Mutating an antibody Fv against Rothia single-stranded DNA-binding protein

Target, the single-stranded DNA-binding protein from Rothia: MGNLADDPVLRYGPDGKAWVSGRIIENKKDRYDPITKTWVKNENKLVLSYKLSGALAEHFAQSAKKGQRWVITGDLVTREFEKDGVRRSMTEIIGTDAAASVMFGTTSFTRASSGHH

Starting heavy (HC) and light (LC) variable domains, each numbered sequentially: VH: EVQLQESGPSLVKPSQTLSLTCSVTGDSDSSHEVSWIRKFPGNKLEYMGYIDYDGDTSYHPSLKSRISITRDTSKNQYYLQLNSVTTEDTATYYCASDPKSVWGAGTTVTVSS VL: DIVLTQSPATLSVTPGDSVSLSCRASQSVSNVLHWYQQKSHESPRLLIKYASIRESGIPSRFSGSGSGTDFTLSINSVETEDFGMYFCQQERTQVWTFGGGTKLEIK

Structure prediction before any mutation:
């Protein structure tokens, strides 16, 4: 769970399947120090890549904006690749569902259209 | 608030390479997806391509043989290179995070002898 | 490529009139169609996304409708600041395309 780093960008592959990718940022919670009776700020961030596909990607792209708080559920996958001559790895969520958080705001719901080509 | 600004030459000769820079300011703590779009004389808009957060590119098929989009994330700069230009490449060039988001102000490039 | 045909090419109106701008796609784009305004010497500004969703900060006099191949941008009671070019754009396919534009001008 965290805040979206950027507006989602919806894309379609050659097979007509929708997908979206992006990054989600979680600021770690501050912790209370019971000895000093003060809150200690946690300045670390967790940044995680996500991918959504199909109808979920289409609905997410229409619903989400940069800075909004979202929950993305799915499978953590680590992939290895070479970029600019350097071996790299990336861990990402292959998302199976996404939900807007109402901790700091309100939402509205519109049922998706059932018809298409 | 994110701002994009295009820069580069206003005049390029046929057969040369057009090189433009997009500078991103106002949000220094995240990488961006950057798209390039151009507007021809007569108000026709053409989506040229993009570079994503990972540095992967996708190009319009009609341009794929002569376009290159690159970046320098340490400078928050994104680059368009269009090889072997003709007078048909005369246009106003825009960078944007995508067409539905923030656009730069545009820079006009004339291709002429 | 999907061709987007906008009509009319030019629409001359008096402030206070209500108008409709048409965008027709050569094949279905579902609801993945967006509307932009571009005034002289400015970059395009998003008005409506996904056929009918008004972008934040856009006046309520702008609305969009349609799906599939036929789309409409409506401006209820045109204001002097609304004159300029209007473009539709589709993102339903790998090759994103724009319409040729409608010029909204003062009568």
């Amino acid at each position: 769970m965290g805040n979206l780093a950027d507006d989602p960008v919806l894309r379609y592959g050659p097979d007509g399947k929708a997908w979206v990718s992006g990054r989600i940022i979680e600021n770690k919670k501050d912790r209370y120090d019971p000895i000093t009776k003060t809150w200690v700020k946690n300045e670390n961030k967790l940044v995680l890549s996500y991918k959504l596909s199909g109808a979920l990607a289409e609905h997410f792209a229409q619903s989400a904006k940069k800075g909004q708080r979202w929950v993305i559920t799915g499978d953590l996958v680590t992939r290895e690749f070479e970029k600019d001559g350097v071996r790299r790895s990336m861990t990402e969520i292959i998302g199976t569902d996404a939900a807007a958080s109402v901790m700091f705001g309100t939402t509205s719901f519109t049922r998706a259209s059932s018809g298409h080509h | 608030e994110v701002q994009l600004q295009e820069s580069g030459p206003s005049l390029v000769k046929p057969s040369q390479t057009l090189s433009l820079t997009c500078s991103v300011t106002g949000d220094s703590d995240s990488s961006h997806e950057v798209s390039w779009i151009r507007k021809f004389p007569g108000n026709k808009l053409e989506y040229m391509g993009y570079i994503d957060y990972d540095g992967d590119t996708s190009y319009h098929p009609s341009l794929k043989s002569r376009i290159s989009i690159t970046r320098d994330t340490s400078k928050n700069q994104y680059y368009l290179q269009l090889n072997s230009v003709t007078t048909e490449d005369t246009a106003t060039y825009y960078c944007a995070s995508d067409p539905k988001s923030v656009w730069g102000a545009g820079t006009t490039v004339t291709v002429s002898s | 490529d999907i061709v987007l045909t906008q009509s009319p090419a030019t629409l001359s109106v008096t402030p206070g009139d209500s108008v409709s701008l048409s965008c027709r796609a050569s094949q279905s784009v579902s609801n993945v169609l967006h509307w932009y305004q571009q005034k002289s010497h400015e970059s395009p500004r998003l008005l409506i996304k996904y056929a009918s969703i008004r972008e934040s900060g856009i006046p309520s006099r702008f609305s969009g409708s349609g799906s599939g191949t036929d789309f409409t941008l409506s401006i209820n009671s045109v204001e002097t600041e609304d004159f300029g070019m209007y473009f539709c754009q589709q993102e339903r396919t790998q090759v994103w395309t724009f319409g040729g534009g409608t010029k909204l001008e003062i009568k």

All structures and outcomes here come from structure prediction rather than measurement, so real binding may differ.

Trial 1. HC His32Lys, Asp54Gly and Pro99Ala together rank better than the starting design. Gly54 gives up a salt bridge to target Arg79 and packing on Met90, Lys32 sits near the like-charged target Lys66, and Ala99 just brushes target residues 7 to 9. HC Tyr53 trades its hydrogen bond to target Asp6 for one to the Gly22 backbone. These contacts don't obviously explain the gain, but all three mutations carry forward in the new incumbent.

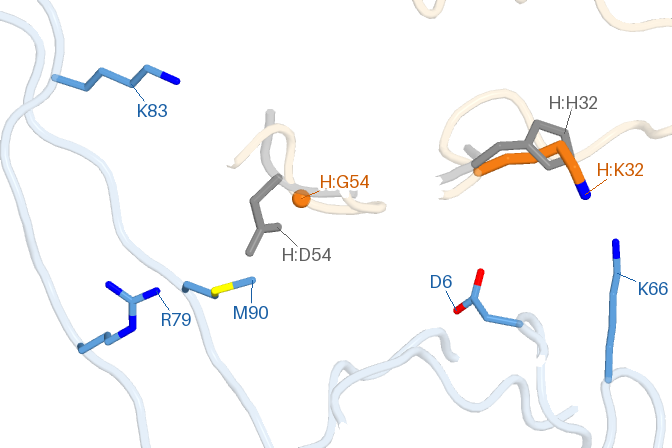
HC Asp54Gly and His32Lys near target Asp6, Lys66, Arg79 and Met90, with old side chains gray, new ones orange and target residues blue. Dashes in these pictures mark polar contacts in a single prediction; only those that persist from model to model count as bonds in the text.

Trial 2. HC Glu33Asp with LC Val32Trp is predicted to destabilize the complex severely. Glu33 forms a salt bridge with target Arg11, and Val32 rests against target Tyr12. Aspartate may fall short, or tryptophan may be too bulky, but the variant can't be placed reliably enough to tell.

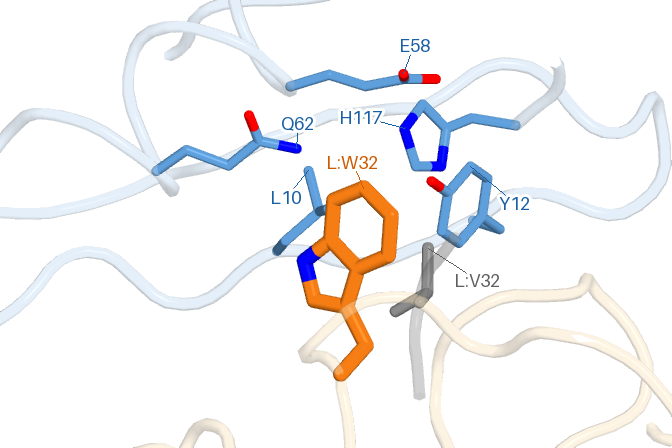
LC Val32Trp with target Leu10, Tyr12, Glu58 and Gln62.

Trial 3. With HC Glu33Tyr, HC Asp98Val and LC Arg92His, the modelled interface deteriorates sharply, and the binding mode becomes uncertain. Valine removes a negative charge near target Asp7, which seems harmless. However, tyrosine can't form the salt bridge to target Arg11, and histidine lacks the long side chain that Arg92 lays against target Tyr12.

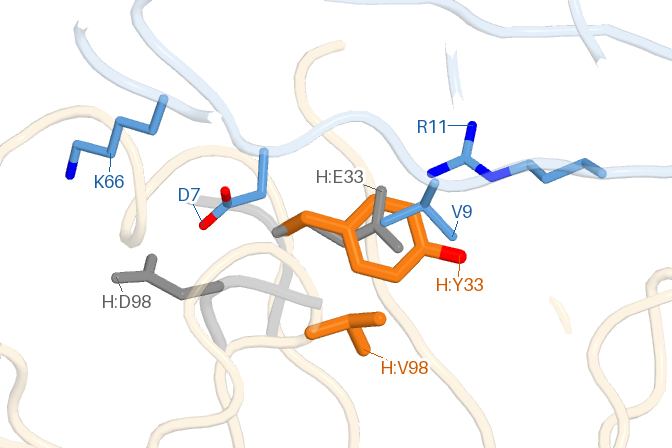
HC Glu33Tyr and Asp98Val overlaid on the incumbent's pose, near target Asp7, Val9 and Arg11.

Trial 4. HC Ser31Tyr and Tyr53Asn, plus LC Gln94Arg and Trp96Arg, rank far worse. The model finds no dependable arrangement, so only the old contacts can guide us. Ser31 makes a backbone hydrogen bond with target Arg23, Tyr53 covers target residues 21 to 23 and Ser49, Gln94 lies on target Gly13 and Pro14, and Trp96 on target Val9 and Arg11. Losing two aromatic rings is a plausible cost.

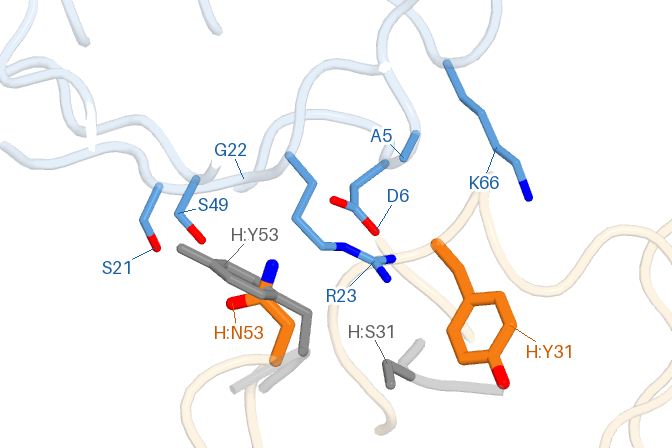
HC Tyr53Asn and Ser31Tyr overlaid on the incumbent's pose, near target Ser21, Gly22, Arg23 and Ser49.

Trial 5. HC Asp52Thr, LC Tyr50Ala and LC Arg92Gln are expected to hurt badly, with no trustworthy complex emerging. Asp52 has no lasting contact to lose, whereas LC Tyr50 spans target Leu10, Ala61 and Gln62, a patch alanine is too small to cover. Replacing Arg92 may also disturb the packing on target Tyr12.

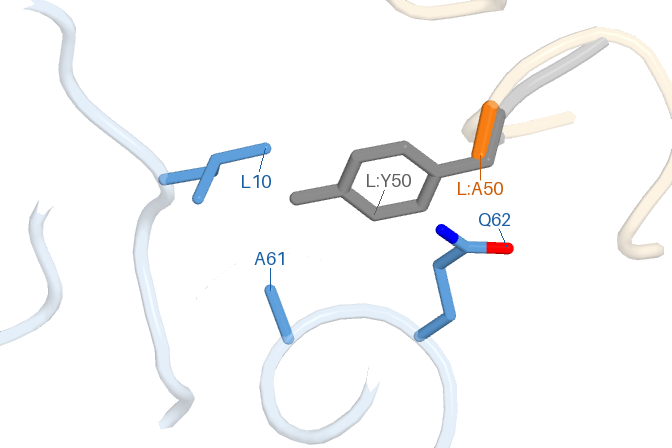
LC Tyr50Ala overlaid on the incumbent's pose, with target Leu10, Ala61 and Gln62.

Trial 6. The combination of HC Asp29Ser, HC Tyr50Arg and LC Ile53Thr underperforms heavily in silico. HC Tyr50 packs against and hydrogen-bonds to target Arg11, and arginine turns that into a meeting of positive charges. Ser29 loses the salt bridge to target Arg23, Thr53 lets go of target Gln62, and LC Glu55 no longer pairs with target Lys65. Any of these could contribute.

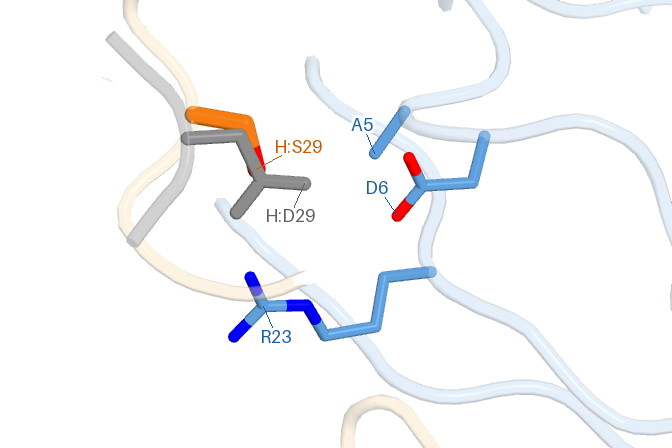
HC Asp29Ser with target Ala5, Asp6 and Arg23.

Trial 7. HC Tyr50Glu, with LC Ile53Leu, Arg92Tyr and Gln94Thr, ranks much worse than the incumbent. Glutamate might complement target Arg11, but it removes the ring that lies against that side chain. The LC mutations also alter the residues facing target Gln62 and the stretch from Tyr12 to Pro14. The resulting geometry is too uncertain to separate these effects.

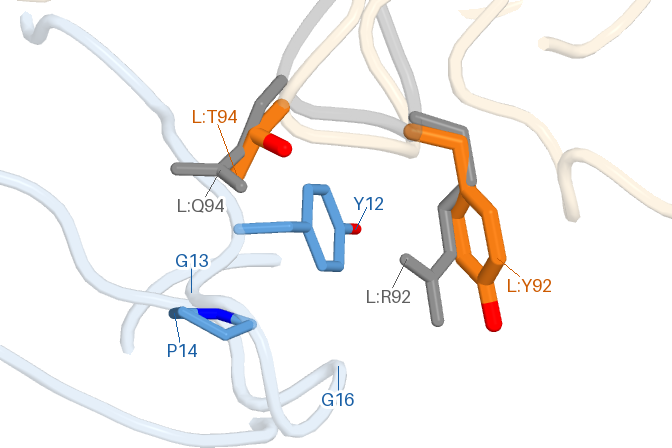
LC Gln94Thr and Arg92Tyr with target Tyr12, Gly13 and Pro14.

Trial 8. HC Asp29Asn, Tyr50Trp, Tyr53Leu and Asp98Pro leave the ranking about level, so the incumbent stays. Trp50 still packs on target Arg11 and also reaches Trp19, which suggests that a ring matters more here than the hydroxyl. Leu53 keeps covering target residues 21 to 23, without the hydrogen bond. Asn29 swaps its salt bridge to target Arg23 for a backbone hydrogen bond, and Pro98 settles on target Val9. Gains and losses may be cancelling.

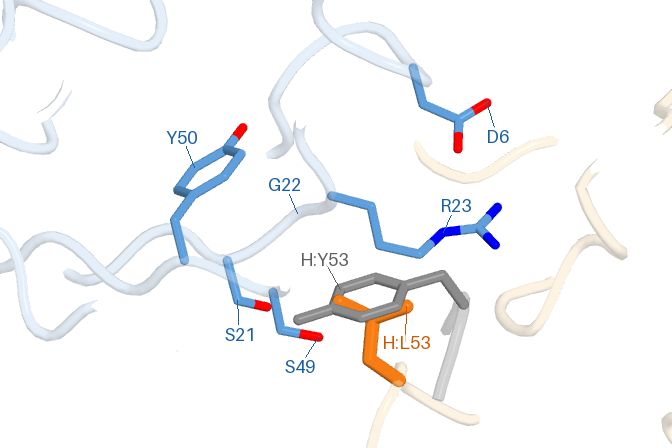
HC Tyr53Leu with target Ser21, Gly22, Arg23 and Ser49.

Trial 9. LC Ser30Arg and Trp96Arg are predicted to destabilize the complex strongly. Arg30 gains a salt bridge to target Glu58, where serine had no steady partner. Arg96, though, replaces packing on target Val9 and Arg11 with a positive charge beside Arg11, and HC Tyr53 loses its hydrogen bond to target Gly22. The lost ring and added repulsion probably outweigh the new pairing.

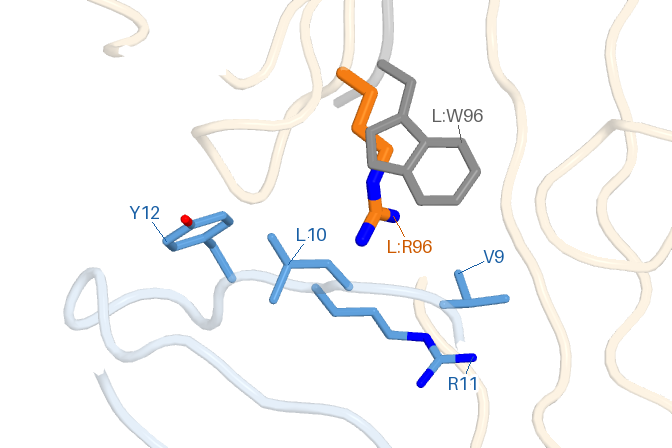
LC Trp96Arg with target Val9, Leu10, Arg11 and Tyr12.

Trial 10. For HC Asp29Thr and Tyr53Asn with LC Arg92Ser and Gln94Asn, the modelled interface deteriorates greatly and has no well-defined geometry. Threonine can't keep the salt bridge to target Arg23, and the other three side chains all shrink. That probably leaves less cover both around target Gly22 and along target Tyr12 to Pro14.

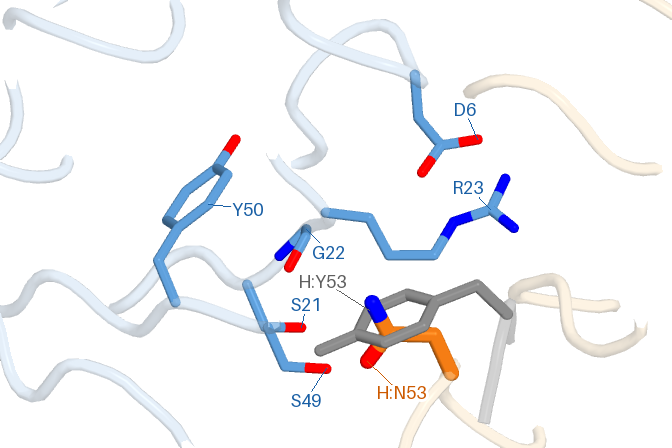
HC Tyr53Asn with target Ser21, Gly22, Arg23 and Ser49.

Trial 11. HC Ser31His plus LC Tyr50Lys falls far behind in silico, and the model can't place the variant with confidence. Histidine adds bulk where the binder's backbone meets target Arg23. Lysine puts a flexible, charged chain where a flat ring covered target Leu10, Ala61 and Gln62, likely a poor match for that partly nonpolar patch.

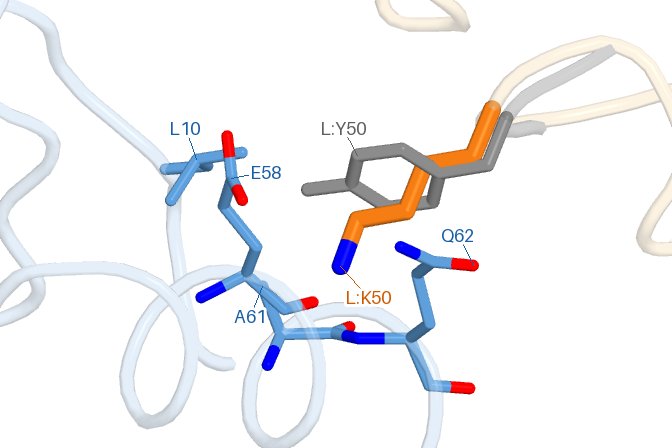
LC Tyr50Lys overlaid on the incumbent's pose, with target Leu10, Glu58, Ala61 and Gln62.

Trial 12. HC Tyr50Arg, LC Tyr50Phe and LC Ile53Pro are expected to hurt substantially. Phenylalanine keeps the packing on target Leu10, Ala61 and Gln62, so it is the least obvious suspect. HC Arg50 again brings its charge close to target Arg11, while Pro53 loses target Gln62 and may strain its loop. LC Trp96 also slips off target Val9.

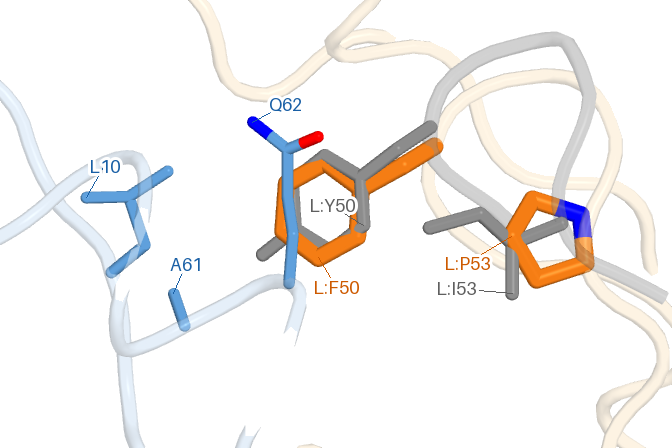
LC Tyr50Phe and Ile53Pro with target Leu10, Ala61 and Gln62.

Trial 13. Pairing HC Asp52Glu with LC Gln94Phe ranks far worse, with no reliable binding mode. Phenylalanine may fit poorly against target Gly13 and Pro14, although smaller residues there have fared badly too. Asp52 has no steady target contact, so any cost of lengthening it is unexplained.

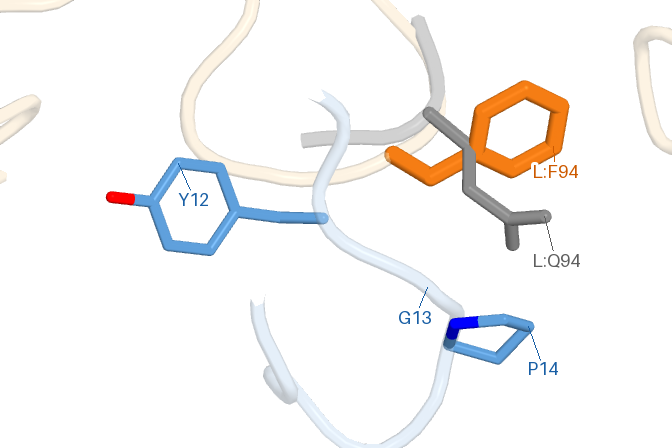
LC Gln94Phe with target Tyr12, Gly13 and Pro14.

Trial 14. HC Ser31Tyr, Lys32Glu and Glu33Asp greatly underperform the incumbent in silico. Glu32 should relieve the repulsion from target Lys66, but it would add negative charge near target Asp6. Tyrosine may crowd target Arg23, and aspartate shortens the reach to target Arg11. These remain guesses, because the variant's placement is uncertain.

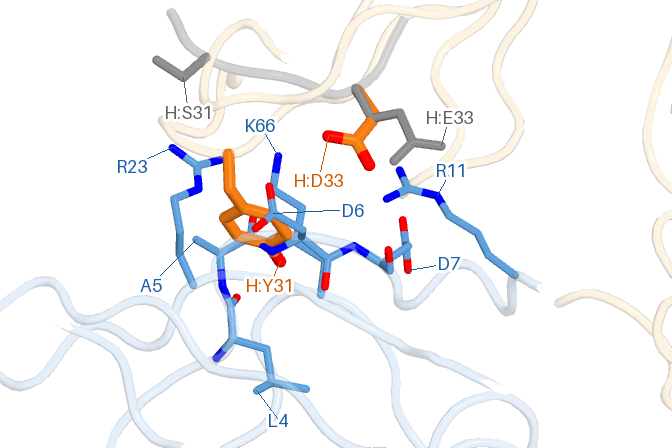
HC Ser31Tyr and Glu33Asp overlaid on the incumbent's pose, near target Asp6, Arg11 and Arg23.

Trial 15. With HC Tyr53His and Ser58Gly, the modelled interface improves. The smaller histidine ring keeps the hydrogen bond to the target Gly22 backbone and still packs on Gly22 and Arg23. Position 58 has no steady contact before or after, so any effect there is probably indirect. Neither mutation can take sole credit, and both join the incumbent.

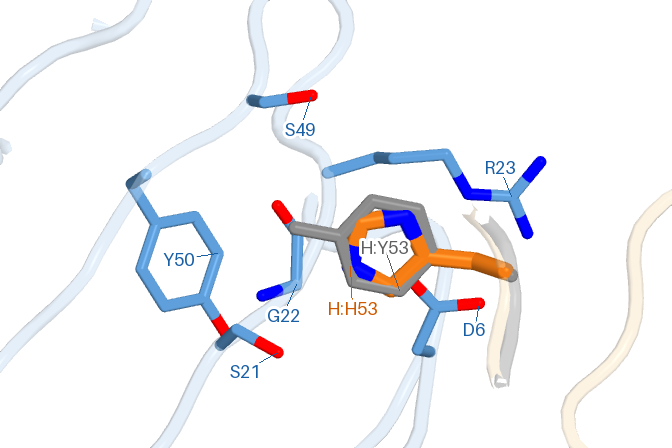
HC Tyr53His with target Ser21, Gly22, Arg23 and Ser49.

Trial 16. HC Asp27Asn, HC Ser31Asn and LC Ile53Tyr are predicted to destabilize the complex markedly. Neutralizing Asp27 removes its salt bridge to target Lys66, and LC Tyr53 only grazes target Gln62, where isoleucine packed. Position 31 skims target Arg23 either way. HC Lys32 and His53 gain polar contacts with target Asp6, apparently too little to compensate.

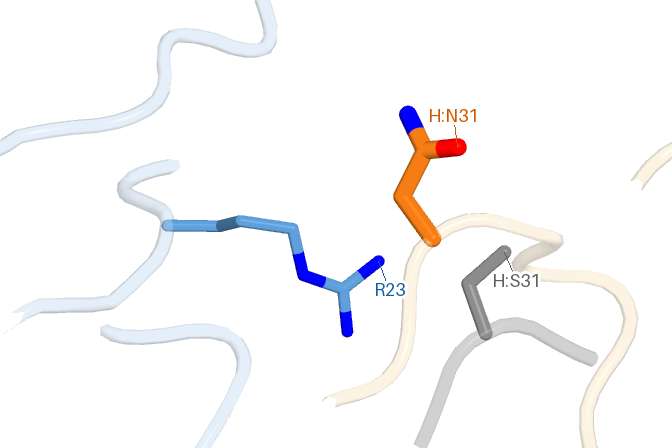
HC Ser31Asn with target Arg23.

Trial 17. HC Asp98Asn and Lys100Leu, with LC Glu91Thr and Val95Thr, are expected to help, and all four are kept. Asn98 removes a negative charge near target Asp7, and HC Lys32 gains a salt bridge to target Asp6, although LC Glu55 now sits near target Asp7. Thr91 lightly touches target Leu10 and Tyr12, while Leu100 and Thr95 make no steady contact. Better charge balance may be responsible, but no single mutation is isolated.

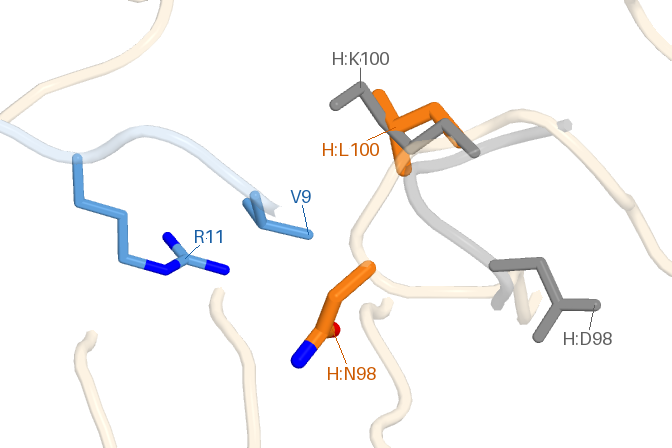
HC Asp98Asn and Lys100Leu near target Val9 and Arg11, with the previous binder overlaid on the new pose.

The best design combines the mutations from trials 1, 15 and 17, ranks far better than the start, and has a confidently predicted interface: VH: EVQLQESGPSLVKPSQTLSLTCSVTGDSDSSKEVSWIRKFPGNKLEYMGYIDHGGDTGYHPSLKSRISITRDTSKNQYYLQLNSVTTEDTATYYCASNALSVWGAGTTVTVSS VL: DIVLTQSPATLSVTPGDSVSLSCRASQSVSNVLHWYQQKSHESPRLLIKYASIRESGIPSRFSGSGSGTDFTLSINSVETEDFGMYFCQQTRTQTWTFGGGTKLEIK

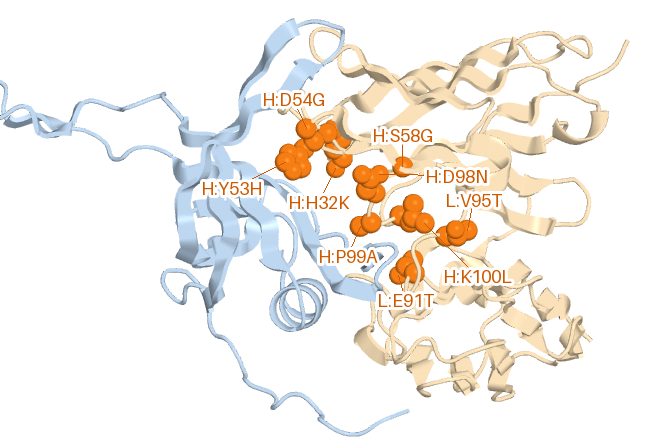
The whole final complex, with the target pale blue, the binder pale orange and side chains that differ from the start as orange spheres.

So what does this target want? Mutations always came in groups, so each preference is an inference. The predictions favor aromatic rings against target Arg11: tyrosine or possibly tryptophan at HC 50, and tryptophan at LC 96. They also favor LC Tyr50 over target Leu10, Ala61 and Gln62, with LC Ile53 beside it, and LC Val32, Arg92 and Gln94 along target Tyr12 to Pro14. At HC 53, a side chain that covers target Gly22 and Arg23 suits the site, with histidine in the best design and tyrosine or leucine also workable.

Around that core, the final model pairs charges: HC Asp27 with target Lys66, HC Asp29 with target Arg23, HC Lys32 with target Asp6, and LC Glu55 with target Lys65. It leaves HC 98 neutral near the acidic target Asp7.

The predictions argue against arginine facing target Arg11, asparagine at HC 53, enlarging HC Ser31, and removing the ring at either Tyr50. Replacing HC Glu33 or Asp52 also looks risky, although neither has a notable contact in the final model.